# Designing a minibinder against RNA polymerase subunit Rpo4

The target was DNA-directed RNA polymerase subunit Rpo4 from the TACK group.

Target sequence: MSEEVGRKILGKEPISIPELKEILDSLDIPDEELPPITIKVKEYINKFSKITPEKAKSLKRKLMELDGVDEEKAVQIINILPRSTEEIKEIFYEKVILGDLPDKILNILKEEKVI

Starting minibinder: GRYALFFYKDRLEVESPDGEVIEFELDPERGFVPAASSPASPDEQELAEALAEDGVLPVPASRLPALLQ

All structures and binding effects described here were computed, and none was measured.

## Lysine 9 to aspartate, alanine 48 to phenylalanine

The binder's Lys9, in a loop, made a backbone hydrogen bond with target Glu13, and its helical Ala48 packed against target Pro36. The candidate was predicted to bind worse than the starting design, which remained the template. Asp9 kept the bond, while Phe48 lay against target Ile37 and Lys40. Placing an acid beside a glutamate may have been costly, as may crowding the helix face.

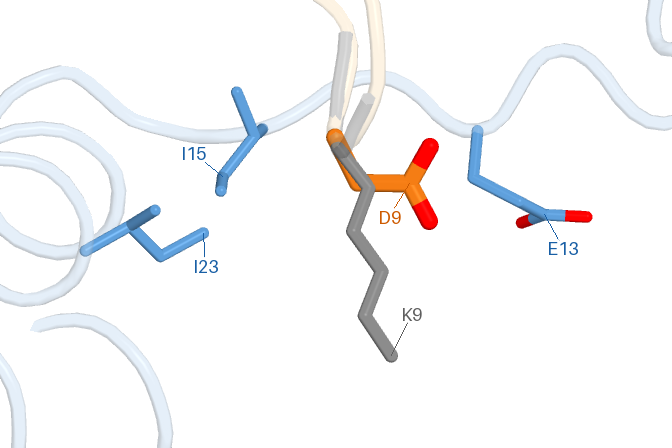
Lysine 9 to aspartate near target Glu13, Ile15 and Ile23, with the old side chain gray, the new one orange and target residues blue. Only one of the repeated predictions is pictured each time, with dashes for its possible hydrogen bonds; the text follows the consensus of the predictions, so the two can differ.

## Aspartate 10 to asparagine, glutamate 23 to tyrosine

Binder Asp10 only grazed target Gly11, and Glu23, on the third strand, only grazed target Lys12. The pair scored about level with the template and was not kept. Neither new residue found a steady contact, suggesting that these positions contributed little.

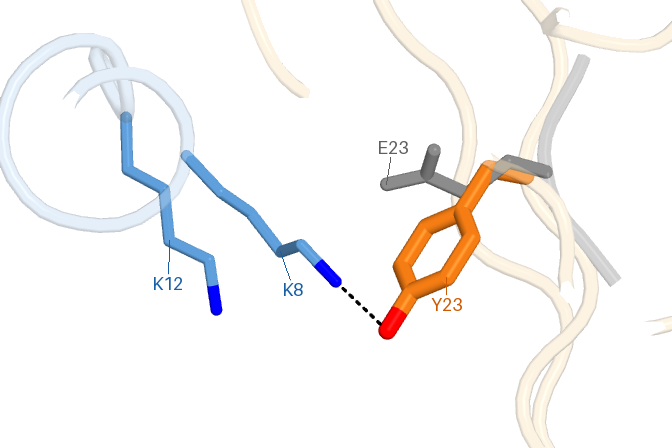
Glutamate 23 to tyrosine, with target Lys8 and Lys12.

## Phenylalanine 32 to tyrosine, serine 62 to isoleucine

On the binder's fourth strand, Phe32 packed against target Leu24, Thr38 and Val41 and made a backbone hydrogen bond to Thr38. Ser62, in the C-terminal loop, had no stable partner. This candidate was superior by the score and became the template. Tyr32 preserved the old contacts, while Ile62 reached target Val75 and made a backbone hydrogen bond to target Gln76. That new hydrophobic foothold seemed the likelier source of the gain, although the substitutions were not separated.

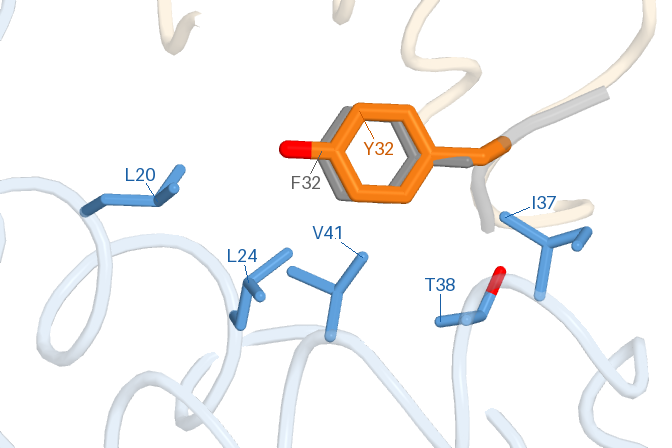
Phenylalanine 32 to tyrosine among target Leu20, Leu24, Ile37, Thr38 and Val41.

## Leucine 26 to phenylalanine, proline 58 to lysine

Leu26, on the binder's third strand, rested on target Leu24, and Pro58, in the C-terminal loop, brushed target Tyr44 and Phe48. The calculation strongly disfavored the candidate. Phe26 added target Ile23, but binder Tyr32 lost target Leu24, and Lys58 held nothing. The larger ring may have displaced its neighbor, or losing the proline may have loosened the loop.

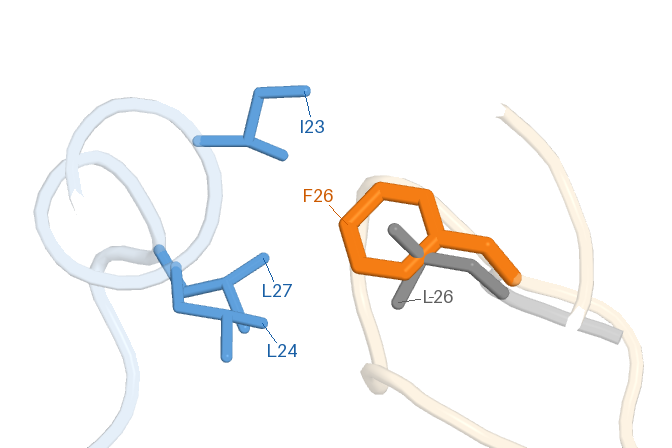
Leucine 26 to phenylalanine beside target Ile23, Leu24 and Leu27.

## Leucine 12 to valine, valine 59 to proline

Leu12, on the binder's second strand, lightly touched target Ile37 and Val41, while its loop residue Val59 packed against target Ile80. The candidate scored above the template and replaced it. Val12 stayed marginal, but Pro59 now sat against target Ile17, Tyr44 and Phe48. Proline restricts the backbone and stacks well on aromatic rings, which plausibly helped seat the loop on this patch.

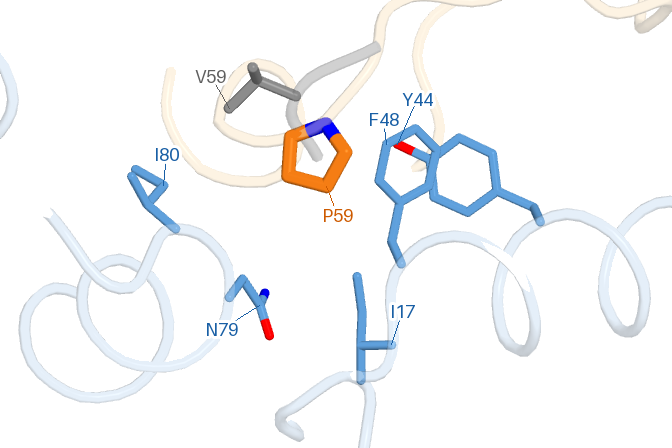
Valine 59 to proline, with target Ile17, Tyr44, Phe48, Asn79 and Ile80.

## Proline 58 to glycine, alanine 61 to proline

In the template's loop, Pro58 now packed against target Phe48, and Ala61 had no steady contact. These substitutions were predicted to be very harmful. Gly58 touched nothing consistently, Pro61 just reached target Gln76, and binder Pro59 came off target Phe48. Glycine's flexibility could have unsettled the loop.

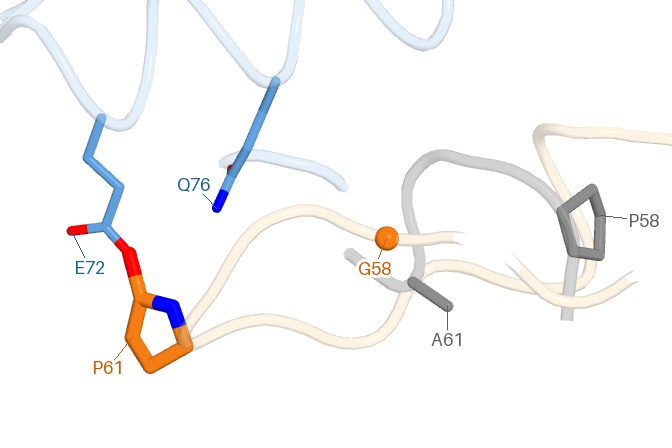
Proline 58 to glycine and alanine 61 to proline, with target Glu72 and Gln76 and the old binder overlaid on the new pose.

## Isoleucine 22 to phenylalanine, alanine 61 to proline

Neither the binder's strand residue Ile22 nor its loop residue Ala61 engaged the target. The changes were predicted to be harmless but no improvement, so the template stayed. Both new residues also lacked steady contacts. Since Pro61 was tolerated here, Gly58 became the likelier cause of the previous loss.

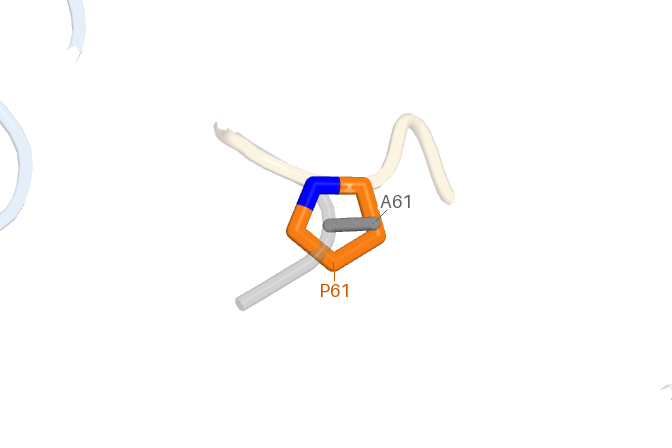
Alanine 61 to proline, with no target residue close enough to draw.

## Leucine 5 to valine, leucine 64 to aspartate

Each binder leucine lay against a target tyrosine: Leu5, on the first strand, against Tyr44, and Leu64, in the loop, against Tyr93. The candidate was far inferior by the score. Both contacts disappeared. Valine was probably too short to reach, and a charged aspartate is a poor partner for an aromatic face.

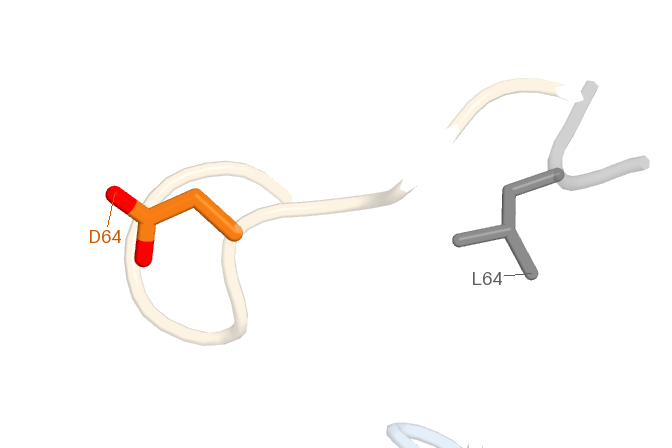
Leucine 64 to aspartate, with the old binder overlaid on the new pose and no target residue within drawing distance.

## Aspartate 10 to asparagine, proline 42 to valine, proline 58 to serine

Of these binder loop residues, only Pro58 had a steady contact, with target Phe48. The candidate was predicted to bind better and became the template. Asn10 and Val42 stayed clear of the target. Ser58 made a backbone hydrogen bond to target Tyr44 as binder Leu57 lost its own, and Leu57 and Pro60 gained packing on that ring. Proline was therefore not essential at 58. Serine, unlike lysine or glycine, may have suited a closer loop arrangement, though its contribution was not isolated.

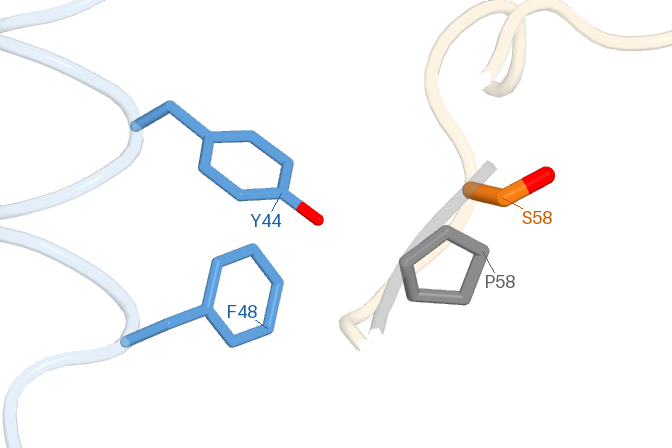
Proline 58 to serine beside target Tyr44 and Phe48.

## Leucine 51 to isoleucine, alanine 52 to methionine

On the binder's helix, Leu51 packed against target Lys40 and Ala52 just touched it. This pair scored far below the template. Ile51 kept the contact and Met52 made none, while binder Pro59 and Pro60 both left target Phe48. Altered helix packing may have reached the loop, but the local contacts did not explain so large a loss.

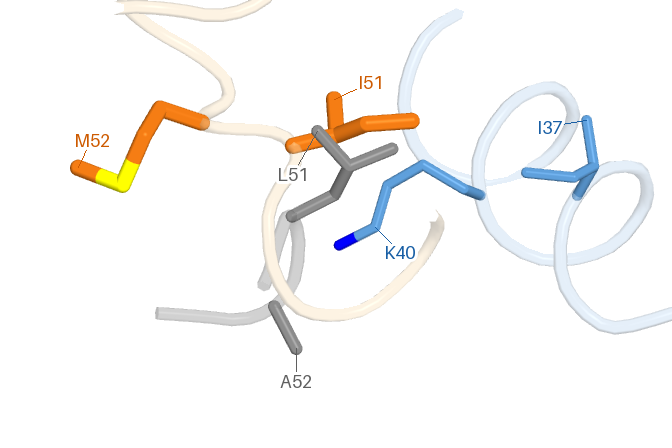
Leucine 51 to isoleucine and alanine 52 to methionine, near target Ile37 and Lys40.

## Glutamate 44 to glutamine, alanine 48 to methionine, isoleucine 62 to aspartate

The binder's helical Glu44 and Ala48 met target Ile37 and Pro36, respectively, and Ile62 by now packed against target Gln76, Ile91 and Tyr93. Predicted binding was much worse. Met48 touched both Pro36 and Ile37 of the target, but Gln44 and Asp62 had no steady partners. Putting a charge on the largely hydrophobic site around position 62 was a likely cost.

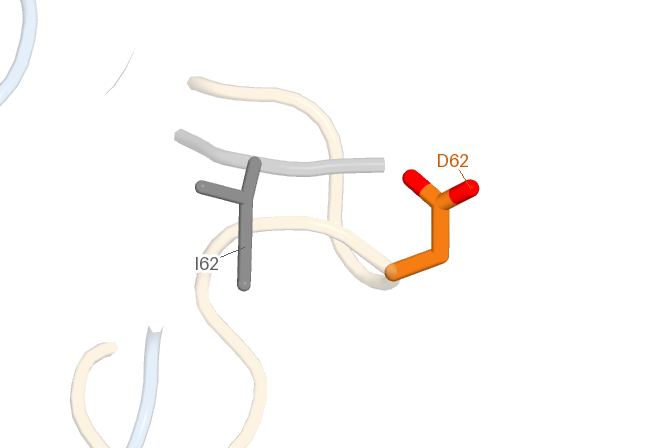
Isoleucine 62 to aspartate, with the old binder overlaid on the new pose and no target residue near enough to show.

## Serine 16 to threonine, leucine 26 to isoleucine, proline 59 to isoleucine

Binder Ser16, on the second strand, was away from the interface, whereas Leu26 packed against target Leu24 and Pro59 against target Phe48. The candidate was heavily disfavored by the calculation. Thr16 remained free, Ile26 switched to target Leu27, and Ile59 only skimmed target Tyr44 and Asn79. Binder Pro60 also left target Phe48, suggesting that hydrophobic bulk could not replace proline's backbone constraint.

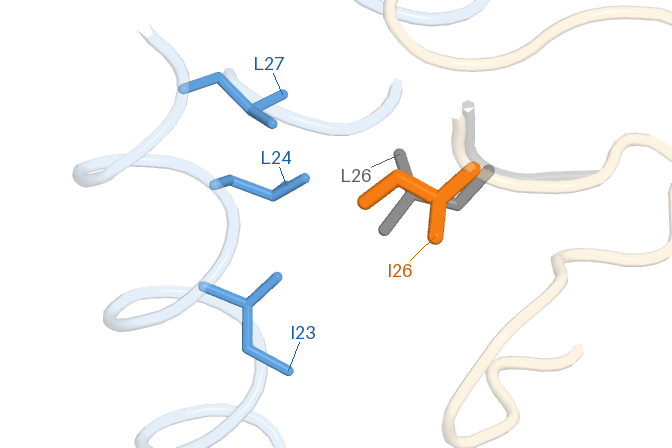
Leucine 26 to isoleucine, with target Ile23, Leu24 and Leu27.

## Glutamate 29 to histidine, leucine 57 to threonine, proline 60 to alanine

Among these binder loop residues, Glu29 grazed target Ile29, Leu57 packed against target Tyr44, and Pro60 touched target Ile17, Tyr44, Phe48 and Asn79. The result was markedly inferior by the score. His29 changed little, but Thr57 only brushed target Phe48 and Ala60 held nothing. Removing two nonpolar partners from the aromatic patch probably freed the loop, since binder Ile62 and Leu64 also lost target Tyr93.

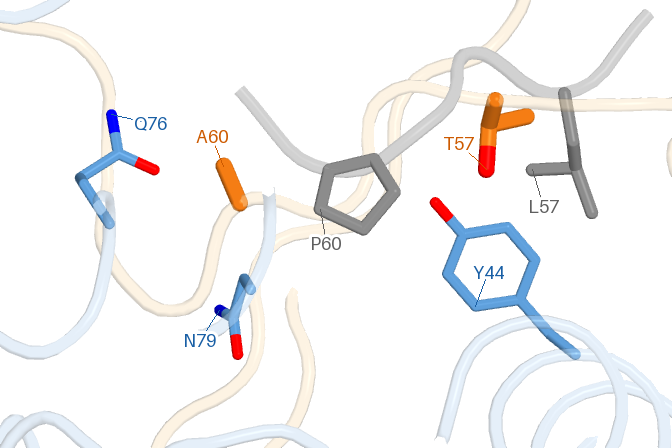
Proline 60 to alanine and leucine 57 to threonine, with target Tyr44, Gln76 and Asn79 and the old binder overlaid on the new pose.

## Proline 59 to valine, isoleucine 62 to aspartate

Binder Pro59 lay on target Phe48, and Ile62 on target Gln76, Ile91 and Tyr93. Changing both was predicted to be severely harmful. Val59 made only slight contact with target Tyr44, and Asp62 again found no partner. Each substitution removed a feature of an earlier improvement, so either could have been responsible.

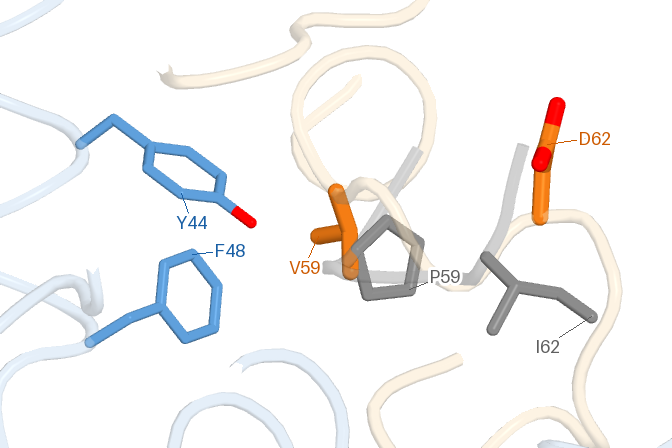
Isoleucine 62 to aspartate and proline 59 to valine, with target Tyr44 and Phe48 and the old binder overlaid on the new pose.

## Leucine 51 to phenylalanine, isoleucine 62 to alanine

The binder's Leu51 leaned on target Lys40, while Ile62 occupied its site beside target Ile91 and Tyr93. The candidate scored far below the template. Phe51 retained its contact, but Ala62 made none and binder Pro60 lost target Ile17 and Tyr44. Position 62 appeared to need nonpolar bulk as well as neutrality, although Phe51 may have shared the blame.

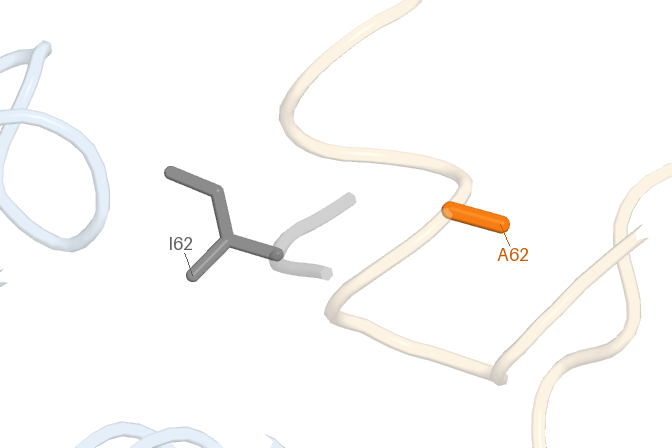
Isoleucine 62 to alanine, with the old binder overlaid on the new pose and no target residue in range.

## Valine 12 to isoleucine, leucine 68 to methionine

Binder Val12 grazed target Val41, and Leu68, near the C terminus, packed against target Tyr93. The candidate was predicted to bind worse. Ile12 stayed peripheral and Met68 kept the tyrosine, while binder Ile62 exchanged target Gln76 for Ile80 and Glu90. These contacts offered no clear explanation.

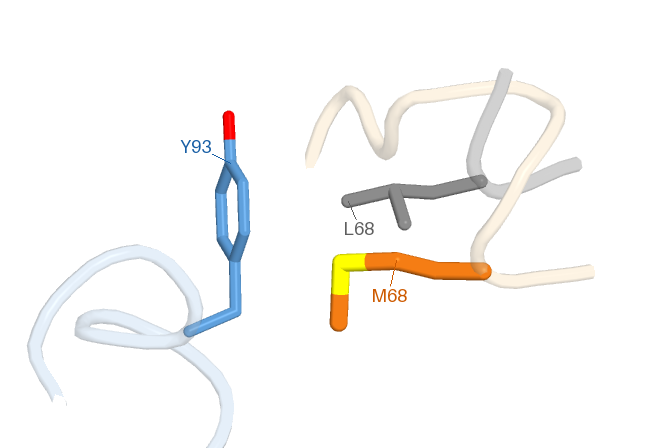
Leucine 68 to methionine beside target Tyr93.

## Phenylalanine 7 to tryptophan, glutamate 29 to serine

Phe7, on the binder's first strand, nestled among target Ile17, Leu20, Val41, Tyr44 and Ile45, whereas Glu29 only brushed target Ile29. The calculation disfavored this pair by a wide margin. Ser29 remained marginal. Trp7 lost target Val41, and binder Leu57 and Pro59 came off target Tyr44 and Phe48, respectively. The indole was probably too large for the pocket.

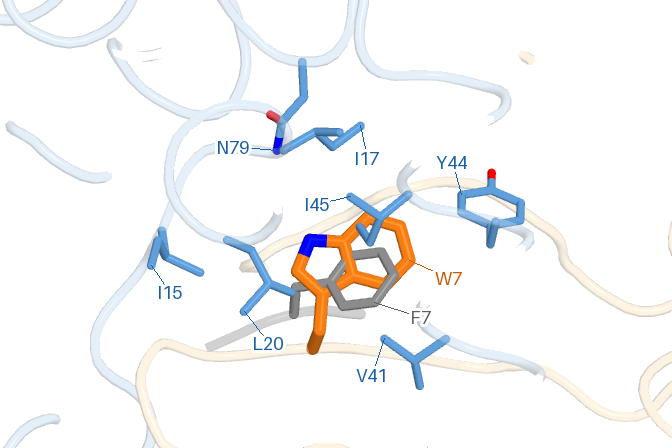
Phenylalanine 7 to tryptophan among target Ile15, Ile17, Leu20, Val41, Tyr44, Ile45 and Asn79.

## Serine 58 to isoleucine, isoleucine 62 to arginine

Binder Ser58 made its backbone hydrogen bond to target Tyr44, and Ile62 packed against target Gln76, Ile91 and Tyr93. The candidate was predicted to bind much worse. Ile58 packed on the target's Tyr44 without the bond, and Arg62 had no stable contact. Position 62 seemed to suit a positive charge no better than a negative one, though the branched Ile58 could also have distorted the loop.

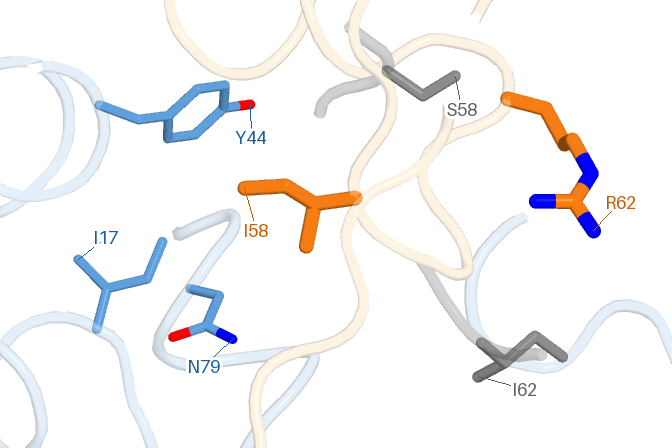
Isoleucine 62 to arginine and serine 58 to isoleucine, with target Ile17, Tyr44 and Asn79 and the old binder overlaid on the new pose.

## Glycine 31 to threonine, glutamine 45 to methionine, arginine 63 to glutamine

Binder Gly31, on the fourth strand, grazed target Ile29 and Thr38, and helical Gln45 grazed target Pro36. Arg63, in the loop, sat near the like-charged target Lys12. The candidate scored far below the template, and its placement on the target was too uncertain to assign contacts. Threonine may have strained a backbone that needed glycine, but that remained a guess.

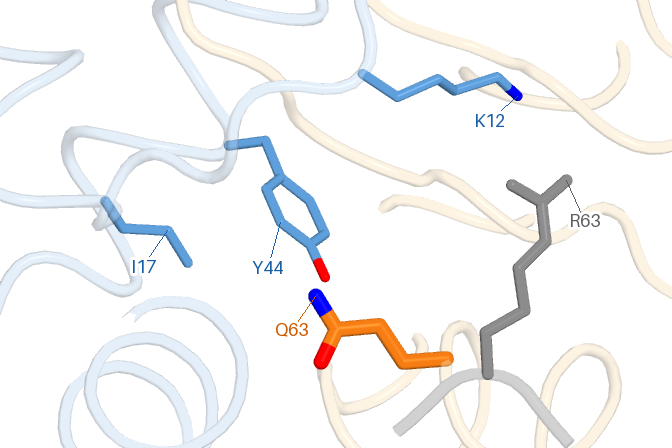
Arginine 63 to glutamine, with target Lys12, Ile17 and Tyr44 and the candidate overlaid on the template's pose.

## What the predictions favored against Rpo4

The best design was the template that introduced Ser58. It carried Asn10, Val12, Tyr32, Val42, Ser58, Pro59 and Ile62, scored far above the start and had a confidently predicted interface.

Final sequence: GRYALFFYKNRVEVESPDGEVIEFELDPERGYVPAASSPASVDEQELAEALAEDGVLSPPAIRLPALLQ

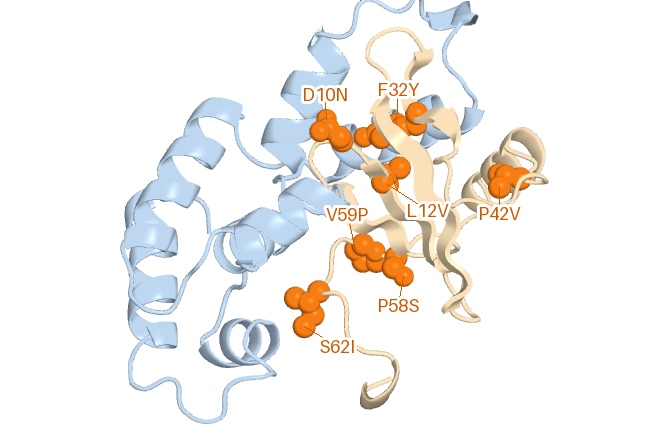
The final complex, with the target pale blue, the binder pale orange and side chains that differ from the start as orange spheres.

The predictions favored close-fitting nonpolar cover of the target's Ile17, Tyr44 and Phe48 patch. On the binder, that meant phenylalanine at 7, leucines at 5 and 57, serine at 58 with its backbone hydrogen bond, and prolines at 59 and 60. A second hold, around target Ile91 and Tyr93, favored isoleucine at 62, supported by leucines at 64 and 68.

Elsewhere, the best model kept an aromatic ring at binder position 32 against target Leu24, Thr38 and Val41, along with leucines at 26 and 51 and a small alanine at 48. Binder Lys9 made a backbone hydrogen bond to target Glu13, and binder Glu13 a salt bridge to target Lys12.

The calculation disfavored candidates with charged or small residues at 62, a charge at 64, a larger ring at 7, or either loop proline at 59 or 60 replaced. Because substitutions always came in groups, these preferences remained inferences, best supported at positions 59 and 62, where the pattern recurred.